Antibody variants against a Bacillota S4 domain protein

The target was an RNA-binding S4 domain-containing protein from Bacillota, or possibly one domain of it. The site consisted mainly of loop residues, bordered by strands and a short stretch of helix.

Target sequence: MNTVMIGIKTDFIKLDQFLKFAGIAESGSYAKMMILDGTVSVNGQICTQRGKKLYSDDIVEIEDYDEIFKVTKEEE

Starting antibody Fv: VH: QVQLVQSGAEVKKPGSSVKVSCKASGYDFDVGIISWVRQAPGQGLEWIGGIILIVGKINYNAKFQGRVTITVDKSTTTAYMELSSLRSEDTAVYFCARLLNDPDKPSMWVWGQGTTVTVSS VL: DIQMTQSPSSLSASVGDRVTITCKASQSVGYFLAWYQQKPGKAPKFLIYAISLRASGVPDRFSGSGSGTDFTLTISSLQPEDFATYFCQQSKGIPFTFGQGTKLEIK

In silico complex, binder last:
Amino acid sequence: MNTVMIGIKTDFIKLDQFLKFAGIAESGSYAKMMILDGTVSVNGQICTQRGKKLYSDDIVEIEDYDEIFKVTKEEE
Amino acid sequence: QVQLVQSGAEVKKPGSSVKVSCKASGYDFDVGIISWVRQAPGQGLEWIGGIILIVGKINYNAKFQGRVTITVDKSTTTAYMELSSLRSEDTAVYFCARLLNDPDKPSMWVWGQGTTVTVSS
Amino acid sequence: DIQMTQSPSSLSASVGDRVTITCKASQSVGYFLAWYQQKPGKAPKFLIYAISLRASGVPDRFSGSGSGTDFTLTISSLQPEDFATYFCQQSKGIPFTFGQGTKLEIK
């Protein structure tokens, strides 16, 4: 099981933006489809809200993916 | 306040069907997931299935597929679970539960009060 | 199906005790691991999610830990209101499955 850390410089990133930023979704339309179809989970719970705010230490998991995506904040 | 209010207790004969309702209020009905879970007397919890409200995608536990139908009526903000070909081992309390997502808050589960279904001859 | 096995099935403890309940999944479930508390005649209450995060309103004496297939719920100082049955649940794969439950009795 691989944890992939995705560093952000802001306090949060929206879930659909995160999927694009992390290279999981090629486009906003694909990110939207993944989220609304219930294939994306935040902290172990399916999340259908594209605008869900992700903060440092939040965990994103995707149906049928082996990778776990962890949001990290770059320290200043 | 977010609430789920379920229909009343039912006594059924083997071979018949039951349809349990789950009226949701206090939040946009298109948000989140409604799941159905049952608990036989003195037993643990068993997931039956669920529906993703915005797109209408339904997943069933294969154990029940062929006997269970989950539906929603958005005009009345009500979810339904119908279980057919009832057997005595279907005697249980049936719960609906709603997973709510919010952009700013942690996800949360809200549970209905449960509906007792008794299957006896 | 992913099987969830809890240990012990029941236990008795005194107010103030530290209690641990374990849960083992038949395969890795990632962060798709939750704990529920259920009192007699009531619906389950969402307690812990993502292995270790407390749901809203859950006292900090409840903690979760573990990874992969092995998970633990700990109550650090048992209170009279903690008498209940506790279930772990995985939501990694359909069907979602629960442990058989651990009945906690207060002496």

Every structure and binding outcome described here was computed, not measured. Numbering is sequential along each chain. Antibody residues carry HC or LC for heavy or light chain, and unlabelled residues belong to the target.

In the starting model, CDR-H3 ran along the target loop from Gln45 to Lys53, CDR-H2 met Leu36 and Asp37, and the LC covered Asn43, Gly44 and the neighbouring strands. Each step was made on, and compared with, the best design so far, called the working design.

1. Assuming the binder acquired LC Tyr31→Leu + LC Leu53→Ser, the complex was predicted to be far less stable. The tyrosine had rested on Ile59 and Ile68, and the original leucine against Asn43. The variant could not be placed reliably. Both edits shrank side chains that supplied packing, a plausible cost, although their shares could not be separated.

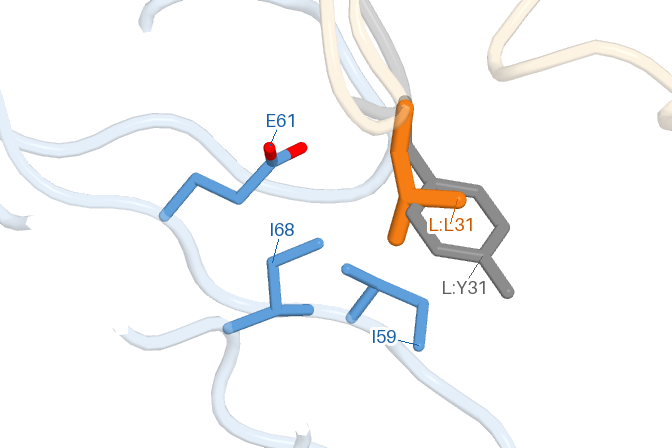
LC Tyr31→Leu overlaid on the earlier pose near Ile59, Glu61 and Ile68, with the old side chain gray, the new one orange and target residues blue. Throughout, dashed lines are the polar contacts of just the one model drawn; the description keeps to bonds found in a majority of the models.

2. For LC Gly30→Ser, the predicted outcome was a large gain of affinity. Glycine had only grazed Met1, Glu61 and Ile68, whereas serine hydrogen-bonded to Glu61. A small hydroxyl suits a carboxylate, and this apparently outweighed losing the LC Tyr31 backbone bond to Glu61 and the packing of HC Leu99 on Ile46. The edit was kept.

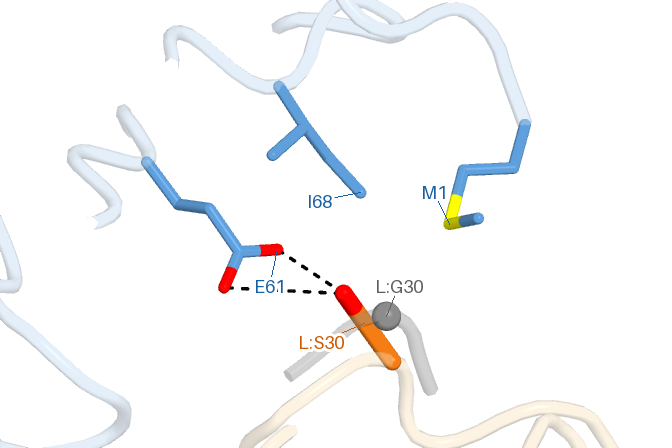
LC Gly30→Ser beside Met1, Glu61 and Ile68.

3. As for HC Ser107→Asp + LC Ala50→Gly, modelled binding suffered badly. The serine had lightly touched Gln45 and Lys52, and the alanine had sat against Asn43. No dependable pose emerged. Burying a new charge or removing the methyl group from Asn43 could each have been responsible.

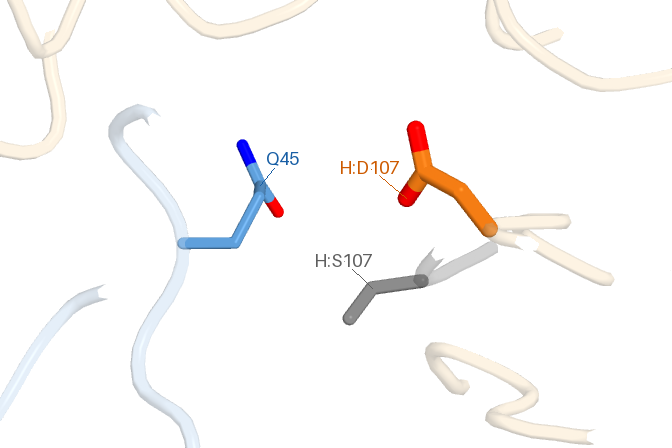
HC Ser107→Asp overlaid on the earlier pose near Gln45.

4. Following HC Pro106→Tyr, the target was predicted to be bound far worse than by the working design. Proline had made only a glancing contact with Lys52, and the variant's placement was uncertain. So little contact hardly explained the result; perhaps the rigid proline had shaped CDR-H3, or tyrosine did not fit.

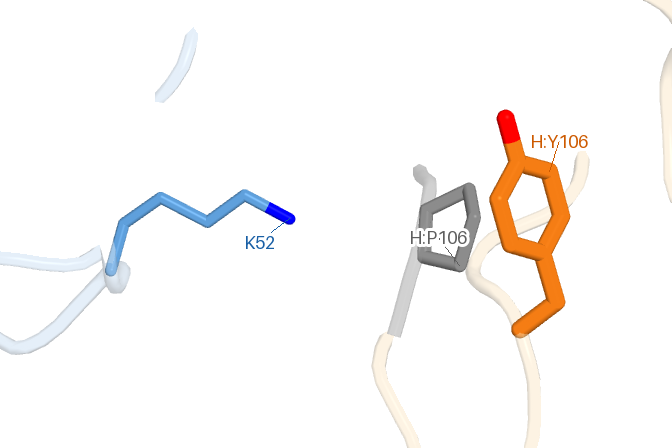
HC Pro106→Tyr overlaid on the earlier pose near Lys52.

5. With HC Val55→Asn + LC Phe96→Trp in place, predicted binding rose. Valine's packing on Leu36 gave way to a hydrogen bond from asparagine to that residue's backbone. Tryptophan just reached Ile46, where phenylalanine had made no steady contact, and HC Pro103 stopped packing on Gln49. The new bond offered a likely explanation, but neither edit was tested alone. Both were carried forward.

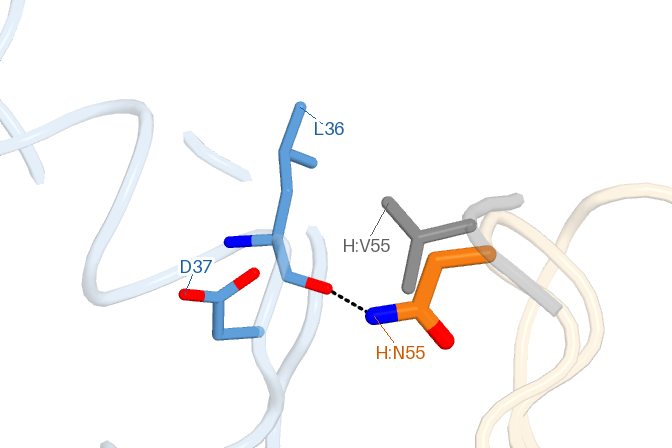
HC Val55→Asn beside Leu36 and Asp37.

6. Carrying HC Asn101→Trp + LC Ala50→Asn, the binder formed a far weaker predicted interaction than the working design. HC Asn101 had hydrogen-bonded to the backbones of Ile46 and Thr48 and to the Thr48 side chain, while packing on Cys47 and Gln49. The variant found no convincing pose. An indole could hardly reproduce that network, and enlarging LC Ala50 may also have crowded Asn43.

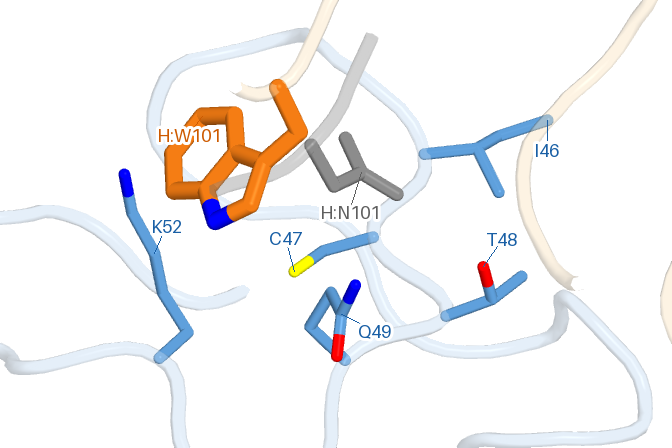
HC Asn101→Trp overlaid on the earlier pose near Ile46 through Gln49 and Lys52.

7. Once the binder acquired HC Leu99→Asn + HC Asn101→Tyr, the computed complex was much less stable. Leucine's packing on Gln45 dwindled to faint contacts with Gln45 and Ile46. Tyrosine still lay against Cys47 and Gln49 but made none of the former hydrogen bonds. Both changes probably loosened the hold on this loop.

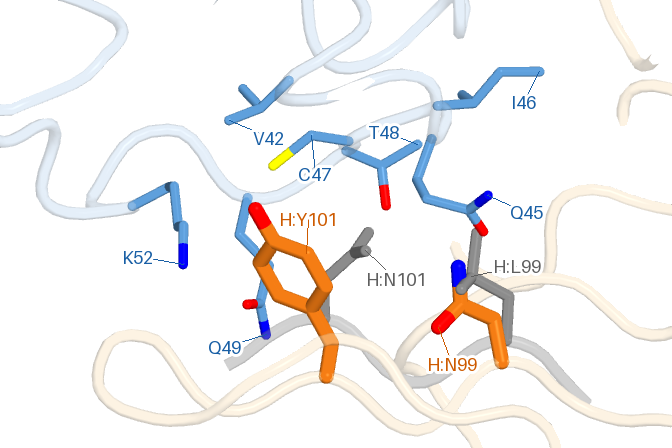
HC Leu99→Asn + HC Asn101→Tyr with Val42, Gln45 through Gln49, and Lys52.

8. For LC Ser91→Arg, the prediction was a large loss of affinity. Serine, initially bonded to the Gly44 backbone, by now only brushed that residue. Arginine hydrogen-bonded to Gln45, while HC Pro103 gained packing on Gln49 and LC Tyr49 on Gln45. These gains did not explain the loss; confining a long, charged side chain may have been costly.

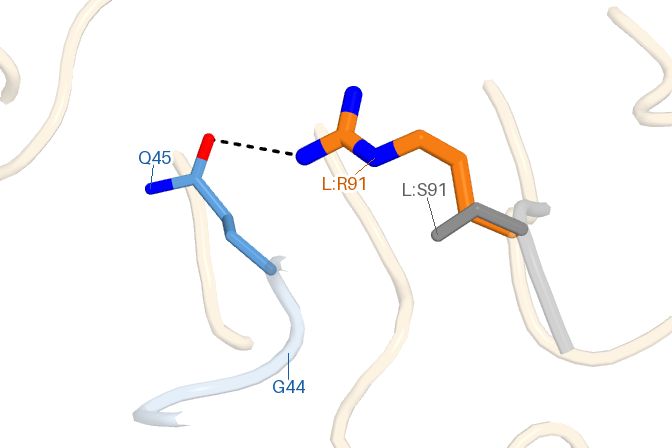
LC Ser91→Arg beside Gly44 and Gln45.

9. In the case of LC Tyr31→Val, predicted binding suffered. Valine gave up the ring's packing on Ile59 and Ile68 and merely skimmed Gly44 and Glu61. Although hydrophobic, it seemed too short for the two isoleucines. New packing by HC Asp104 on Lys53 and LC Trp96 on Ile46 did not compensate.

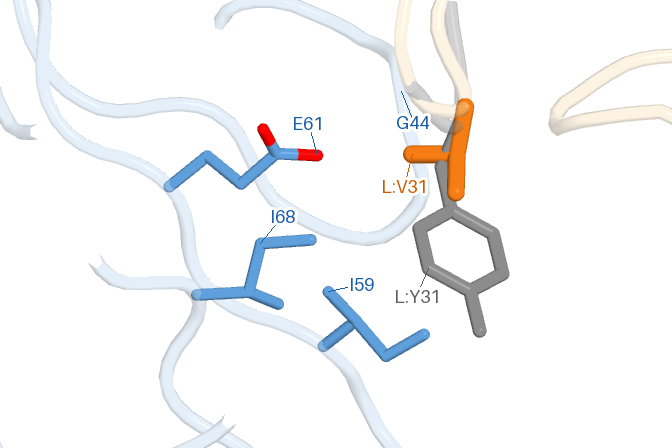
LC Tyr31→Val with Gly44, Ile59, Glu61 and Ile68.

10. Following LC Ser30→Glu + LC Ser91→Phe, the target was expected to be bound much worse than by the working design. The serines had respectively bonded to Glu61 and grazed Gly44, and no trustworthy pose was obtained without them. Glutamate probably repelled Glu61, while the phenyl ring may have lacked room.

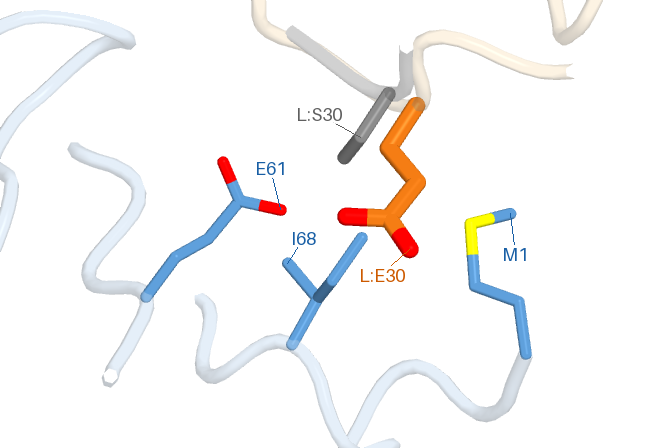
LC Ser30→Glu with Met1, Glu61 and Ile68.

11. With LC Ser30→Val in place, computed binding fell sharply. Valine leaned on Met1 but could not hydrogen-bond to Glu61. LC Tyr31 gained packing on Glu61, and HC Leu99 lost its packing on Gln45. Together with step 2, this suggested that serine's value lay in its hydroxyl more than its bulk.

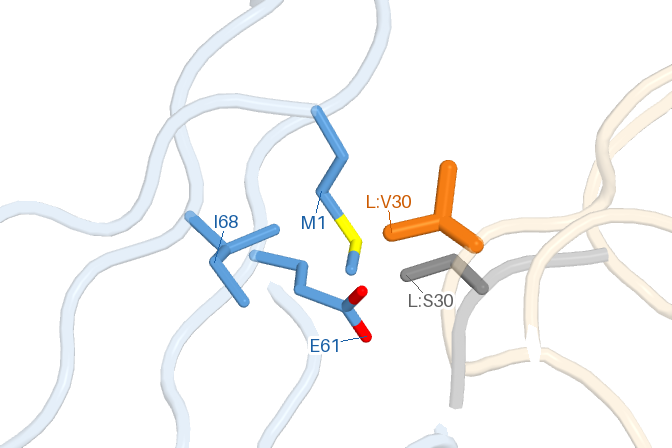
LC Ser30→Val beside Met1, Glu61 and Ile68.

12. Carrying LC Tyr31→Asp, the binder made a much weaker modelled interaction than the working design. The pose changed. In place of tyrosine's packing on Ile59 and Ile68, aspartate formed a salt bridge with Lys14 and backbone and side-chain hydrogen bonds to Gln17, close to the like-charged Asp16. The hydrophobic patch presumably could not accommodate a carboxylate.

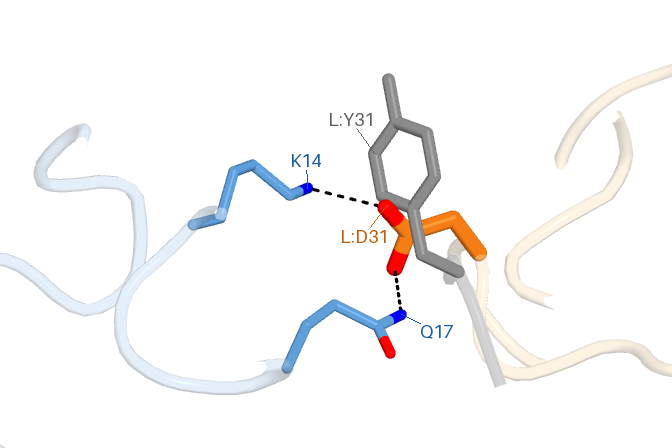
LC Tyr31→Asp near Lys14 and Gln17, with the old binder overlaid on the new pose.

13. Assuming the binder took on HC Asp104→Asn + LC Ser91→Ile, the complex was predicted to be about as stable as before. The salt bridge to Lys53 became a hydrogen bond, and isoleucine packed against Gln45 where serine had brushed Gly44. LC Trp96 gained packing on Ile46 as HC Leu99 lost it on Gln45. Gains and losses may have cancelled, and the edits were not kept.

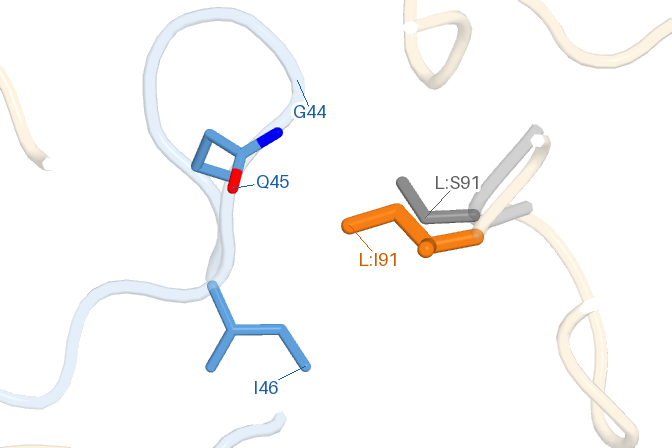
LC Ser91→Ile beside Gly44, Gln45 and Ile46.

14. For HC Lys57→Arg + HC Asp104→Met, the computed outcome was a steep loss of affinity. The lysine had by then been only marginally in contact with Asp37 and Glu63, whereas the aspartate had paired with Lys53. The variant's pose was unresolved. Methionine offered Lys53 no comparable polar partner, a reasonable suspect, though arginine could have contributed.

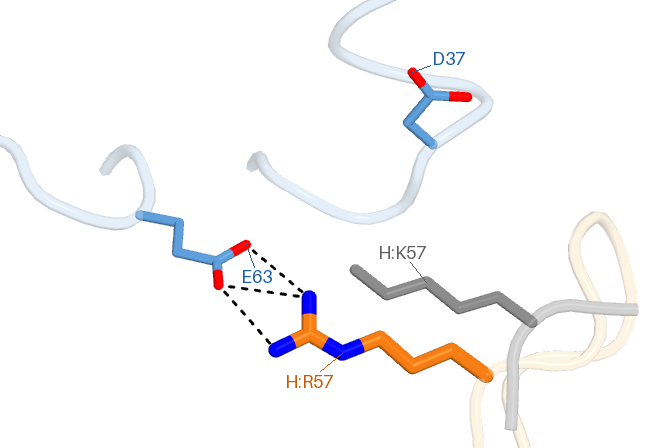
HC Lys57→Arg with Asp37 and Glu63.

15. As for LC Tyr49→Ser, modelled binding worsened. This framework tyrosine had lain against Asn43, while serine scarcely reached Asn43 or Gln45. LC Ser91 regained its bond to the Gly44 backbone, but that apparently could not replace the broad surface of the ring.

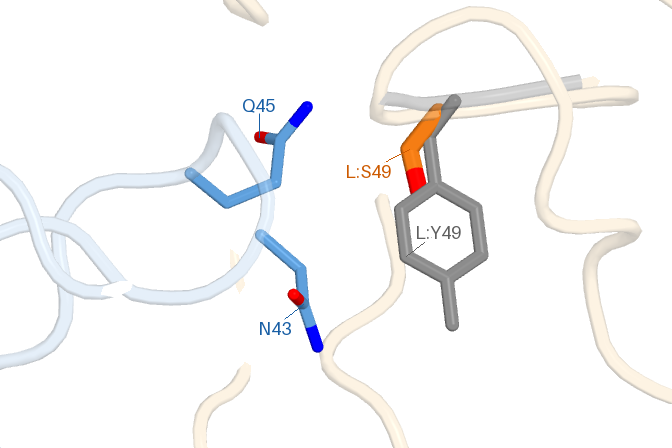
LC Tyr49→Ser beside Asn43 and Gln45.

16. Following HC Val31→Asn, the target was predicted to be bound better than by the working design. Old and new side chains alike only grazed Gln49 from CDR-H1, so direct contacts did not explain the gain. HC Ile54 newly packed on Thr48, suggesting an indirect effect through CDR-H2. The edit was kept.

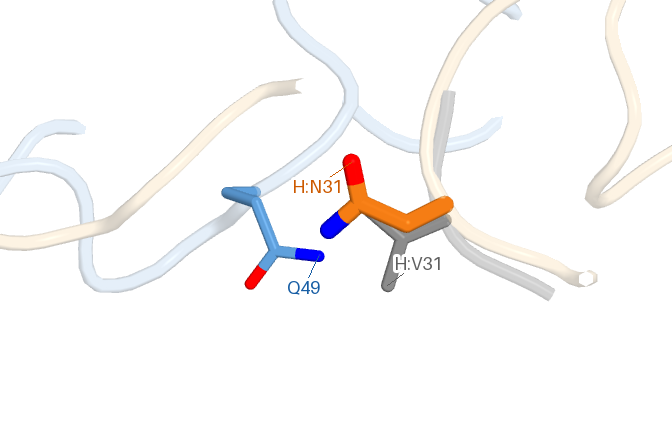
HC Val31→Asn beside Gln49.

17. With HC Asn55→Trp + HC Asn101→Phe in place, predicted binding fell steeply. Tryptophan rested on Leu36 and phenylalanine on Ile46 through Gln49, but the hydrogen bonds of both asparagines vanished, as did that from HC Trp109 to Gln45. Aromatic packing seemed a poor substitute for satisfying the target's backbone polar groups.

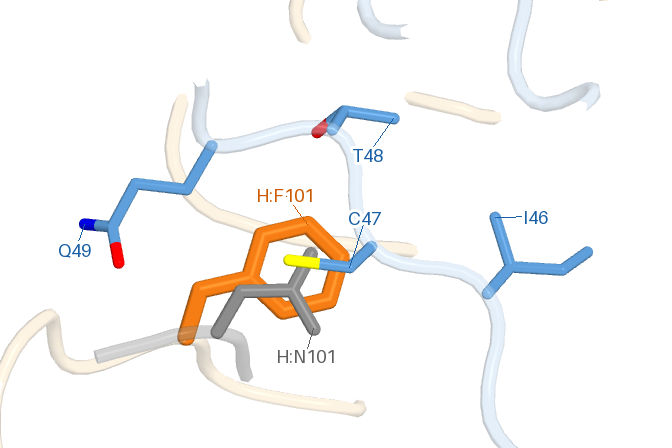
HC Asn101→Phe beside Ile46, Cys47, Thr48 and Gln49.

The best design overall came from step 16 and carried HC Val31→Asn + HC Val55→Asn + LC Gly30→Ser + LC Phe96→Trp. It was predicted to bind far better than the start, with a confidently modelled interface.

Final design: VH: QVQLVQSGAEVKKPGSSVKVSCKASGYDFDNGIISWVRQAPGQGLEWIGGIILINGKINYNAKFQGRVTITVDKSTTTAYMELSSLRSEDTAVYFCARLLNDPDKPSMWVWGQGTTVTVSS VL: DIQMTQSPSSLSASVGDRVTITCKASQSVSYFLAWYQQKPGKAPKFLIYAISLRASGVPDRFSGSGSGTDFTLTISSLQPEDFATYFCQQSKGIPWTFGQGTKLEIK

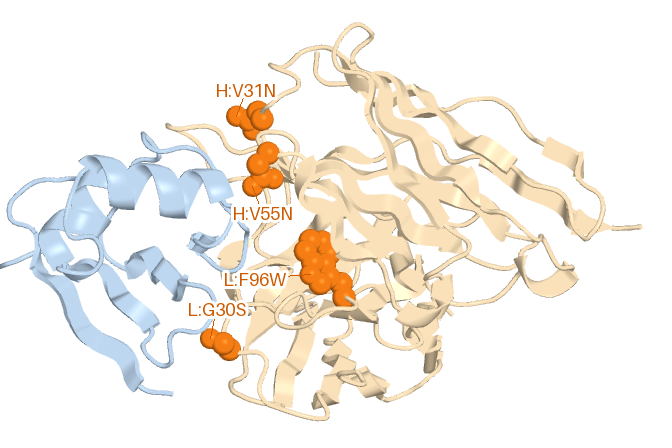
The whole final complex, with the target pale blue, the binder pale orange and side chains that differ from the start as orange spheres.

Along the target's central loop, the predictions favored hydrogen bonding from CDR-H3. HC Asn101 engaged Ile46 and Thr48, HC Trp109 bonded to Gln45, and the backbone of HC Asp102, HC Pro103 and HC Lys105 held Lys52 and Lys53. HC Asp104 gave Lys53 a polar partner, a role asparagine also filled in one paired edit. Nearby, HC Ile33, HC Ile54 and HC Leu99 supplied aliphatic packing. The models also favored HC Asn31 and, together with LC Trp96, an HC Asn55 amide at the Leu36 backbone.

On the LC, they favored a small hydrogen-bond donor at position 30 facing Glu61, an aromatic ring at 31 over Ile59 and Ile68, and LC Tyr49 against Asn43, alongside LC Ala50 and LC Leu53. They argued against smaller residues at either tyrosine, arginine at LC 91 and tyrosine in place of HC Pro106. Aromatics at HC 101 also looked best avoided: although always paired with another edit, each came with a large predicted loss.